# Redesigning a minibinder against SecB

The target was the preprotein translocase subunit SecB from Verrucomicrobiota.

Target sequence: MTPSPLQLERHFFSKVQIDAGPANKPGVANALLCEMEIGQAVEEPKRFQVVLRLKLQSPPDNTASYTGEIHAVGLFKVVNGWPEERIGDLVEANGAAFLYGCIREMVLNVTSRGPWPAVTLGAVTFVQPKTKPANSASAALLPQEAGKS

Starting binder sequence: SREILEKVVRILRENGYEAEVDEDRVVINSPGSQAARAVREVLRRLRSKAFDEFLRERMSEDGQGLAIEAPNGTLYVYLDDNGKPWVKHKKKIQ

All structures and binding outcomes described here were predicted computationally, and none was measured.

## Round 1

Arg37→His + Lys88→Tyr + Ile93→Arg in the binder was expected to lower affinity sharply relative to the template, the best design so far and at this point the starting sequence. Binder Arg37 and Lys88 had formed salt bridges with target Glu84 and Glu37, respectively. His37 only grazed Glu84, while Tyr88 lay against target Glu37 and Gly39 and hydrogen-bonded to Gln49.

Ile93, on the binder's fifth strand, had paired its backbone with target Cys34 and packed against Cys34, Met36 and Phe126. Arg93 gave up nearly all of this, and binder Lys91 lost its backbone bond to target Met36. A charge in that hydrophobic patch probably loosened the strand's end, although the lost salt bridges may have mattered too.

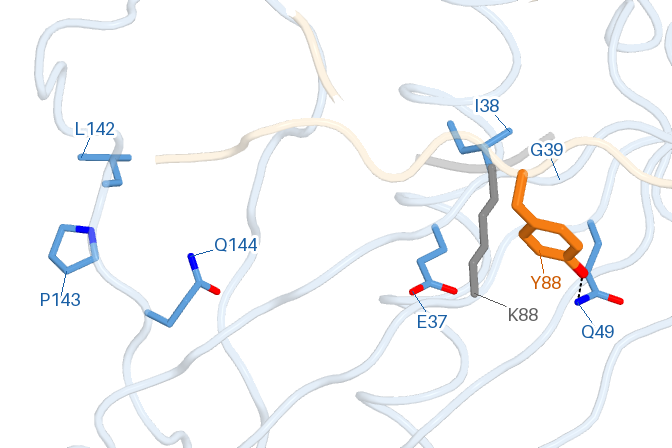
Lys88→Tyr near target Glu37, Gly39 and Gln49, with the old side chain gray, the new one orange and target residues blue. In every panel, a dashed line is a polar contact in that particular model; the discussion ignores those that don't recur across predictions.

## Round 2

The binder bearing Ala35→Leu + Tyr78→Lys + Val87→His was predicted to stick about as well as the template, which was retained. His87 preserved valine's backbone bond to target Gln40, added another hydrogen bond to it, and packed against Gln40 and Val42. Binder positions 35 and 78 had lacked steady contacts; now Leu35 reached target Leu141 and Lys78 brushed target Glu37. The additions brought no net benefit, perhaps because binder Lys90 lost its salt bridge to Glu37 as the pose shifted.

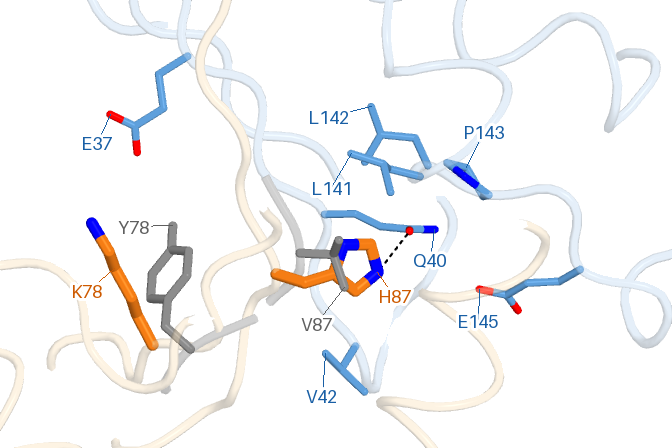
Val87→His and Tyr78→Lys with target Glu37, Gln40 and Val42.

## Round 3

Arg37→Ile + Arg40→Leu + Lys84→Gln against the template: the computed advantage went to the template. Both arginines, on the binder's second helix, had formed salt bridges with target Glu84. Ile37 made no steady contact, and Leu40 still packed on target Val42 but lost both the bridge and a hydrogen bond to Gln40. Binder Gln84 could not reproduce lysine's salt bridge to target Glu43. Removing three positive charges opposite glutamates was the likely cost.

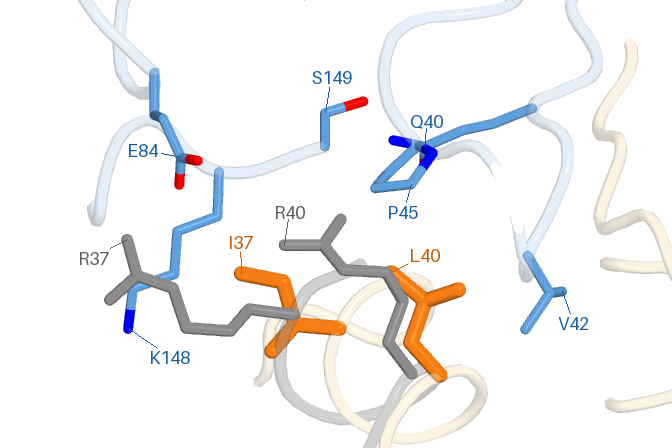
Arg40→Leu and Arg37→Ile with target Gln40, Val42 and Glu84.

## Round 4

Variant Arg37→Lys + Arg40→Gln + Val87→Pro showed a large loss in predicted affinity. The binder adopted a different pose, in which Lys37 and Pro87 had no steady partners and its Gln40 merely skimmed target Leu33, Lys55 and Gln57. Val87 had been backbone-bonded to target Gln40. Proline has no amide hydrogen and fits poorly within a paired strand, so it may have broken the pairing just as the helix lost its hold on target Glu84.

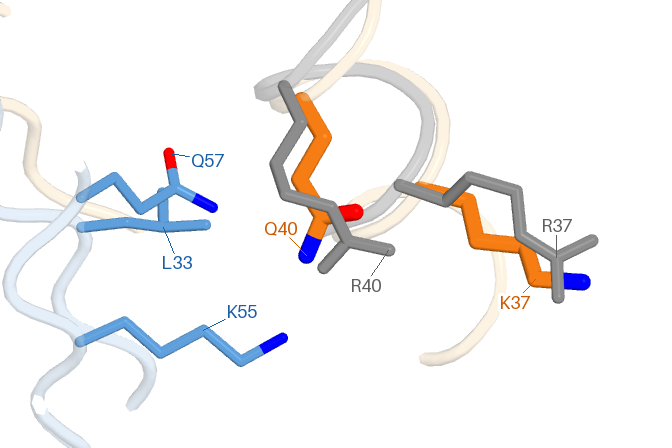
Arg40→Gln and Arg37→Lys near target Leu33, Lys55 and Gln57, with the old binder laid onto the new pose.

## Round 5

Under Ala35→Leu + Tyr78→Trp + Pro85→Val, modelled affinity fell steeply. Val85 kept proline's backbone bond and packing with target Val42, and exchanged packing on Glu43 for a backbone hydrogen bond. Binder Leu35 found no steady partner, and Trp78 only brushed target Gln49. These small differences did not explain so large a drop.

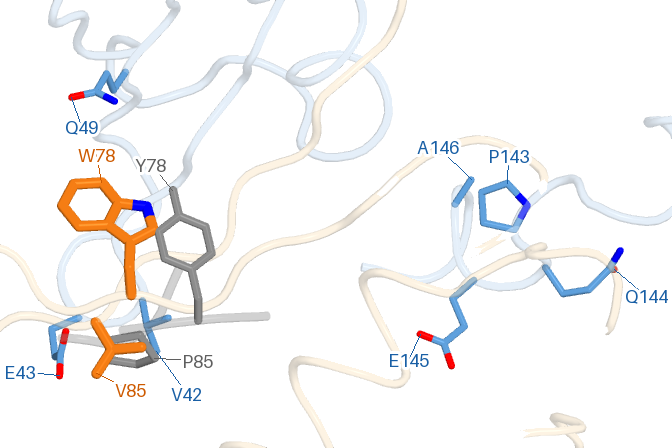
Pro85→Val and Tyr78→Trp with target Val42, Glu43 and Gln49.

## Round 6

Asn72→Leu + Trp86→Gln + Lys91→Trp was expected to weaken binding severely. The complex could not be modelled with confidence, so the new contacts were unknown. In the template, binder Asn72 had no steady partner, Trp86 covered target Gly39, Gln40, Ala41, Phe48 and Gln49, and Lys91 formed a salt bridge with target Glu92. Losing a broad packing surface and a charge pair from the same strand may have been too much.

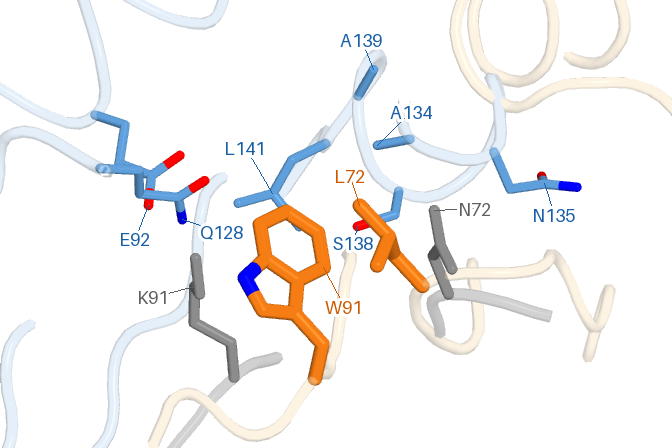
Lys91→Trp and Asn72→Leu near target Glu92, Gln128 and Ala139, with the variant laid onto the earlier design's pose.

## Round 7

With Ala35→Glu + Asn72→Asp + Gly73→Tyr, the binder was predicted to hold the target about as well as the template, which stayed in place. None of these positions made steady target contact before or after, which probably explained their tolerance. A shift in pose brought binder Val87 against target Leu141, to no evident benefit.

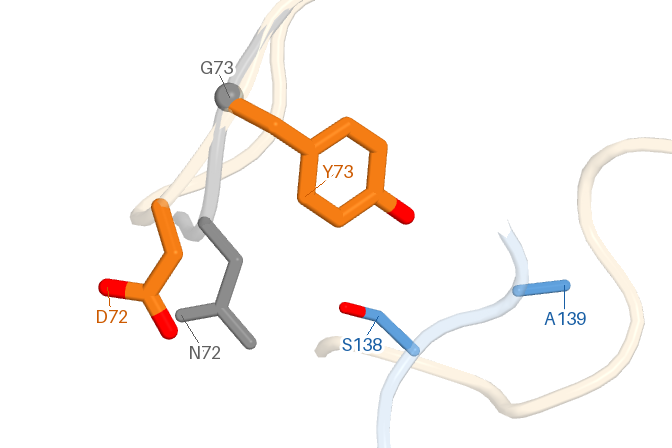
Asn72→Asp and Gly73→Tyr near target Ser138 and Ala139, with the old binder laid onto the new pose.

## Round 8

Gln34→Leu + Ala35→Val + Lys88→Glu versus the template: predicted binding favored the template. The two helix changes did little at the interface, with Leu34 just reaching target Gln144 and Val35 making no steady contact. Binder Glu88 packed on target Glu37 and Gly39, but put a negative charge beside the carboxylate that lysine had bridged. Turning attraction into repulsion was the most plausible cause.

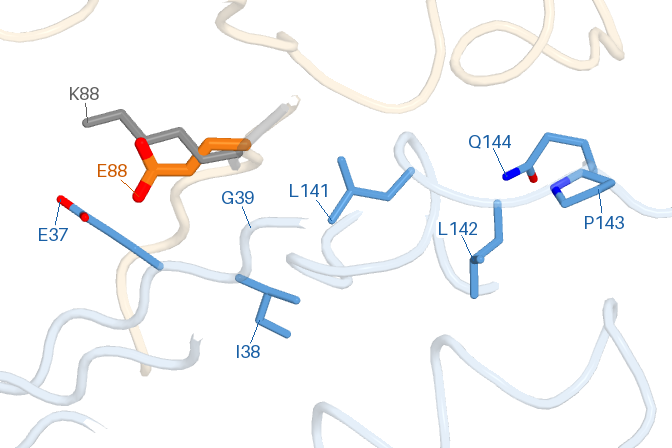
Lys88→Glu with target Glu37, Ile38 and Gly39.

## Round 9

Variant Tyr17→Arg + Arg37→Lys + Lys88→Phe registered a loss in computed affinity. Binder position 17, in a loop, had no steady contact either way. Lys37 kept the positive charge but not the bridge to target Glu84, and Phe88 traded the bridge to target Glu37 for packing on Ile38 and Gly39. As in round 1, an aromatic ring at 88 apparently could not make up for two lost salt bridges.

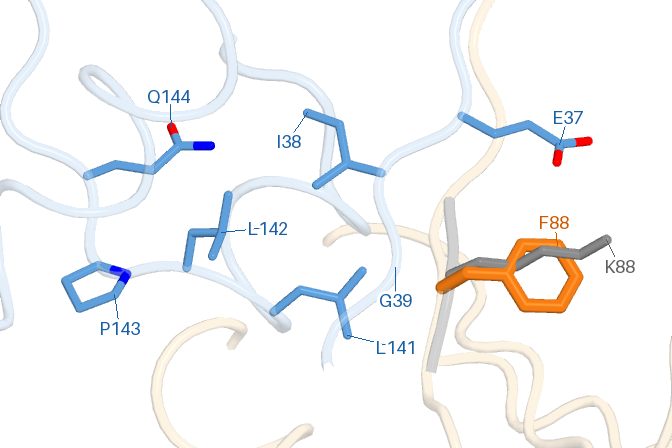
Lys88→Phe with target Glu37, Ile38 and Gly39.

## Round 10

Under Tyr78→Trp + Asp81→Glu + Lys91→Glu, predicted affinity dropped a long way. Binder Glu91 retained the backbone bond to target Met36 and picked up contacts with Ser136, but now faced its former salt-bridge partner, Glu92, with a like charge. Binder Glu81 had no steady contact, and Trp78 only grazed target Gly39 and Gln49. Charge reversal was the obvious suspect, though Trp78 had also featured in the steep fall of round 5.

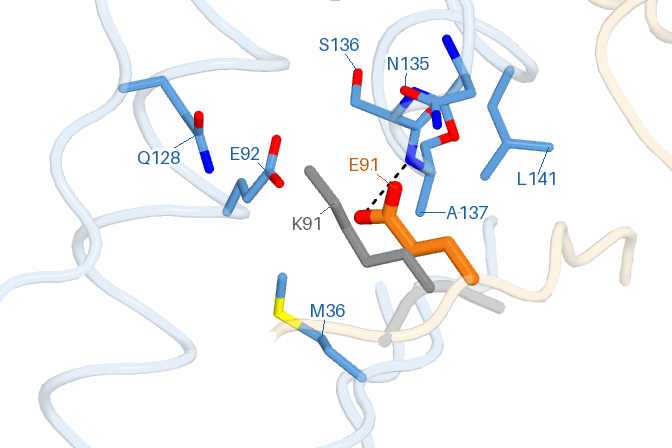
Lys91→Glu with target Met36, Glu92 and Ser136.

## Round 11

Ala36→Met + His89→Phe + Ile93→Leu was expected to raise affinity, and this variant became the template. On the binder's helix, Ala36 had made only glancing contacts, whereas the longer, nonpolar Met36 packed on target Ile38. Phe89 kept the backbone bond to Ile38, and Leu93 kept isoleucine's backbone bond to target Cys34 and its packing on Cys34, Met36 and Phe126.

The pose shifted so that binder Ser33 rested on target Gly88 and hydrogen-bonded to Asp89 and Glu92. Some contacts were lost, including the salt bridge from binder Arg47 to target Glu43. A better-seated helix may have accounted for the gain, but no single change could be credited.

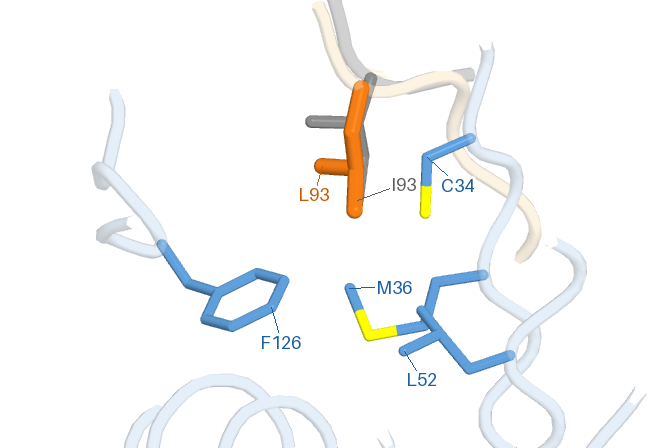
Ile93→Leu with target Cys34, Met36, Leu52 and Phe126.

## Round 12

The binder carrying Arg37→Lys + Asn72→Asp + Lys91→Ile was modelled as binding less well than the new template. Lys37 formed a salt bridge with target Glu84, where arginine had by now only packed, and Asp72 had no steady partner. Ile91 kept the backbone bond and packing with target Met36 but lost the bridge to Glu92, and binder Ser33 lost its new contacts. This again suggested that Glu92 preferred a positive partner at binder position 91.

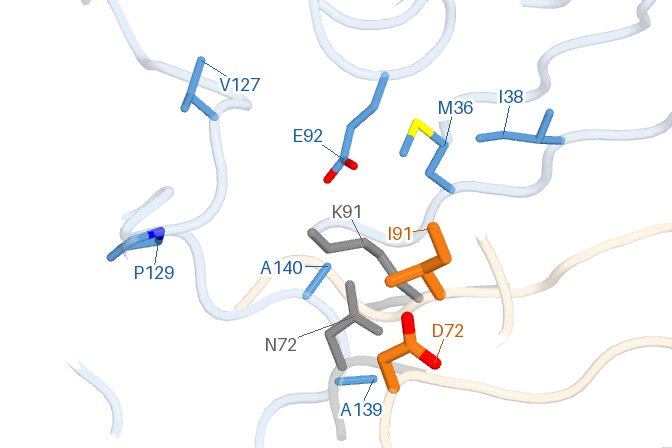
Lys91→Ile and Asn72→Asp with target Met36, Ile38 and Glu92.

## Round 13

Leu43→Trp + Asn72→Trp + Pro85→His against the template was a predicted tie, and the changes were not kept. Binder Trp43 packed on target Val42 as leucine had, and Trp72 made no steady contact. His85 maintained the backbone pairing with Val42 and added packing and hydrogen bonds with target Glu43, showing that proline was replaceable here. Those gains may have been offset by binder Ser33 again leaving target Gly88, Asp89 and Glu92.

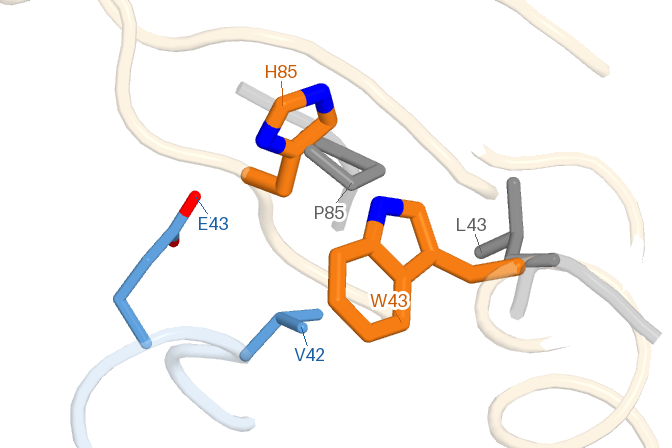
Pro85→His and Leu43→Trp with target Val42 and Glu43.

## Round 14

Variant Ser30→Trp + Pro31→Trp + Trp86→Ser suffered a large predicted loss in affinity. The binder's loop positions 30 and 31 had only skimmed the target, and tryptophans there found no firm contacts. Ser86 hardly reached target Gln40 and Ala41, on which Trp86 had packed along with Gly39. Binder Ser33 and Gln34 also lost contacts with target Asp89, and Lys90 its bridge to Glu37. Serine was probably too small, though the bulkier loop may also have disturbed the neighboring helix.

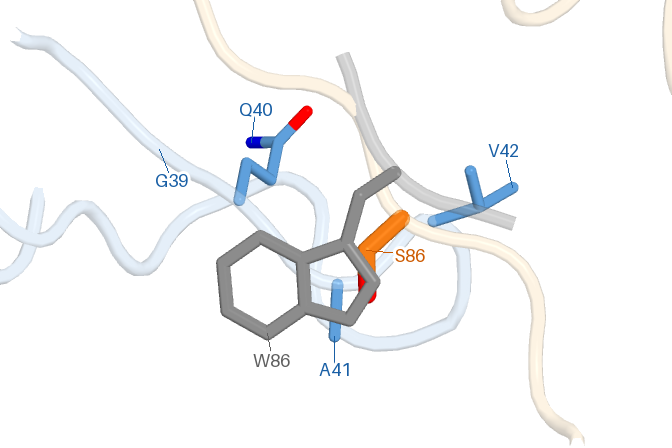
Trp86→Ser with target Gly39, Gln40, Ala41 and Val42.

## Round 15

Under Leu43→Val + Asn72→Asp + Trp86→Arg, computed affinity moved upward, and all three changes passed into the template. Binder Val43 still packed on target Val42. Arg86 preserved packing on target Gln40 and Ala41, presumably through its long aliphatic stem, so an aromatic ring was not required. Binder Met36 gained packing on target Gln40, and Arg40 on Pro45.

The contacts only partly explained the gain. Binder Asp72 sat near the like-charged target Glu92, Ser33 lost its bond to Asp89, and Arg40 and Lys90 lost their bridges to target Glu84 and Glu37. Asp72 had already appeared in a tie and a loss, so there was little reason to credit it.

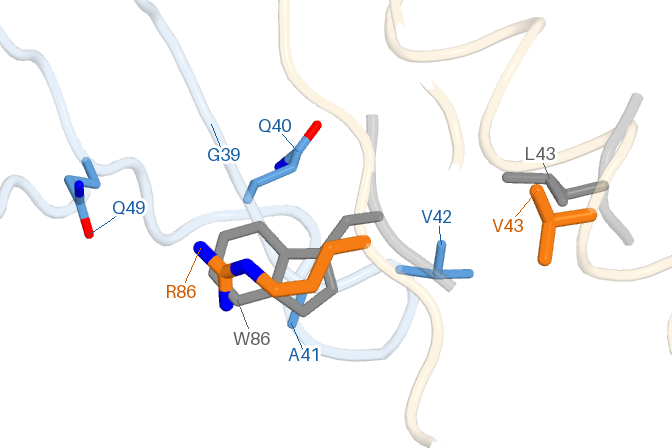
Trp86→Arg and Leu43→Val with target Gln40, Ala41 and Val42.

## Round 16

Lys84→Ile + Phe89→Arg + Leu93→Ile was expected to reduce affinity, leaving the template unchanged. Binder Ile84 gave up the salt bridge to target Glu43 and only brushed Ala41. Arg89 kept the backbone bond to target Ile38 and added a bridge to Glu92, while Ile93 matched leucine's contacts. Binder Arg40 regained its bridge to target Glu84, but Ser33 lost Gly88 and Glu92. The added charge pairs apparently did not compensate for what Lys84 and Ser33 had provided.

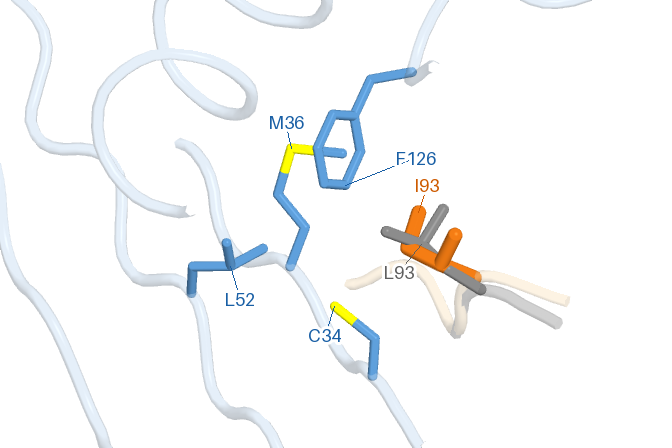
Leu93→Ile with target Cys34, Met36, Leu52 and Phe126.

## What the target wants from a binder

The best design came from round 15 and was predicted to bind far better than the start, with a confidently modelled interface. It carried Ala36→Met + Leu43→Val + Asn72→Asp + Trp86→Arg + His89→Phe + Ile93→Leu.

Final binder sequence: SREILEKVVRILRENGYEAEVDEDRVVINSPGSQAMRAVREVVRRLRSKAFDEFLRERMSEDGQGLAIEAPDGTLYVYLDDNGKPRVKFKKKLQ

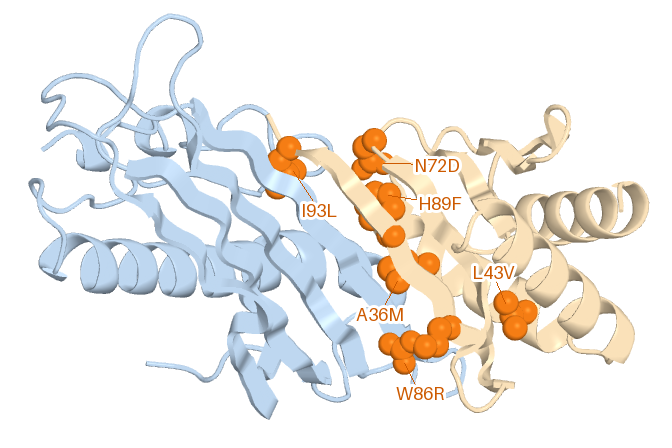
The final complex, with the target pale blue, the binder pale orange and side chains that differ from the start as orange spheres.

Since changes always came in threes, preferences at individual positions remained inferences. The predictions favored a binder strand paired along the target's strand, with binder positions 85, 87, 89, 91 and 93 backbone-bonded to target Val42, Gln40, Ile38, Met36 and Cys34, respectively. Along it, they favored leucine or isoleucine at 93 for the hydrophobic patch, a large side chain such as arginine or tryptophan at 86, and lysines at 84, 88 and 91 facing target Glu43, Glu37 and Glu92.

On the binder's helix, the favored arrangement placed Ser33 and Gln34 against target Glu92 and Asp89, methionine at 36 on target Ile38, and a nonpolar residue at 43 on target Val42. Every variant that replaced binder Arg37 or Arg40 was predicted to bind less well, even though neither formed a salt bridge in the final model.

The predictions argued against acidic residues at binder positions 88 and 91, proline at 87, arginine at 93, and serine or glutamine at 86. They also gave no support to trading the charged contacts for hydrophobic ones, or to adding bulk at positions with no steady target partner.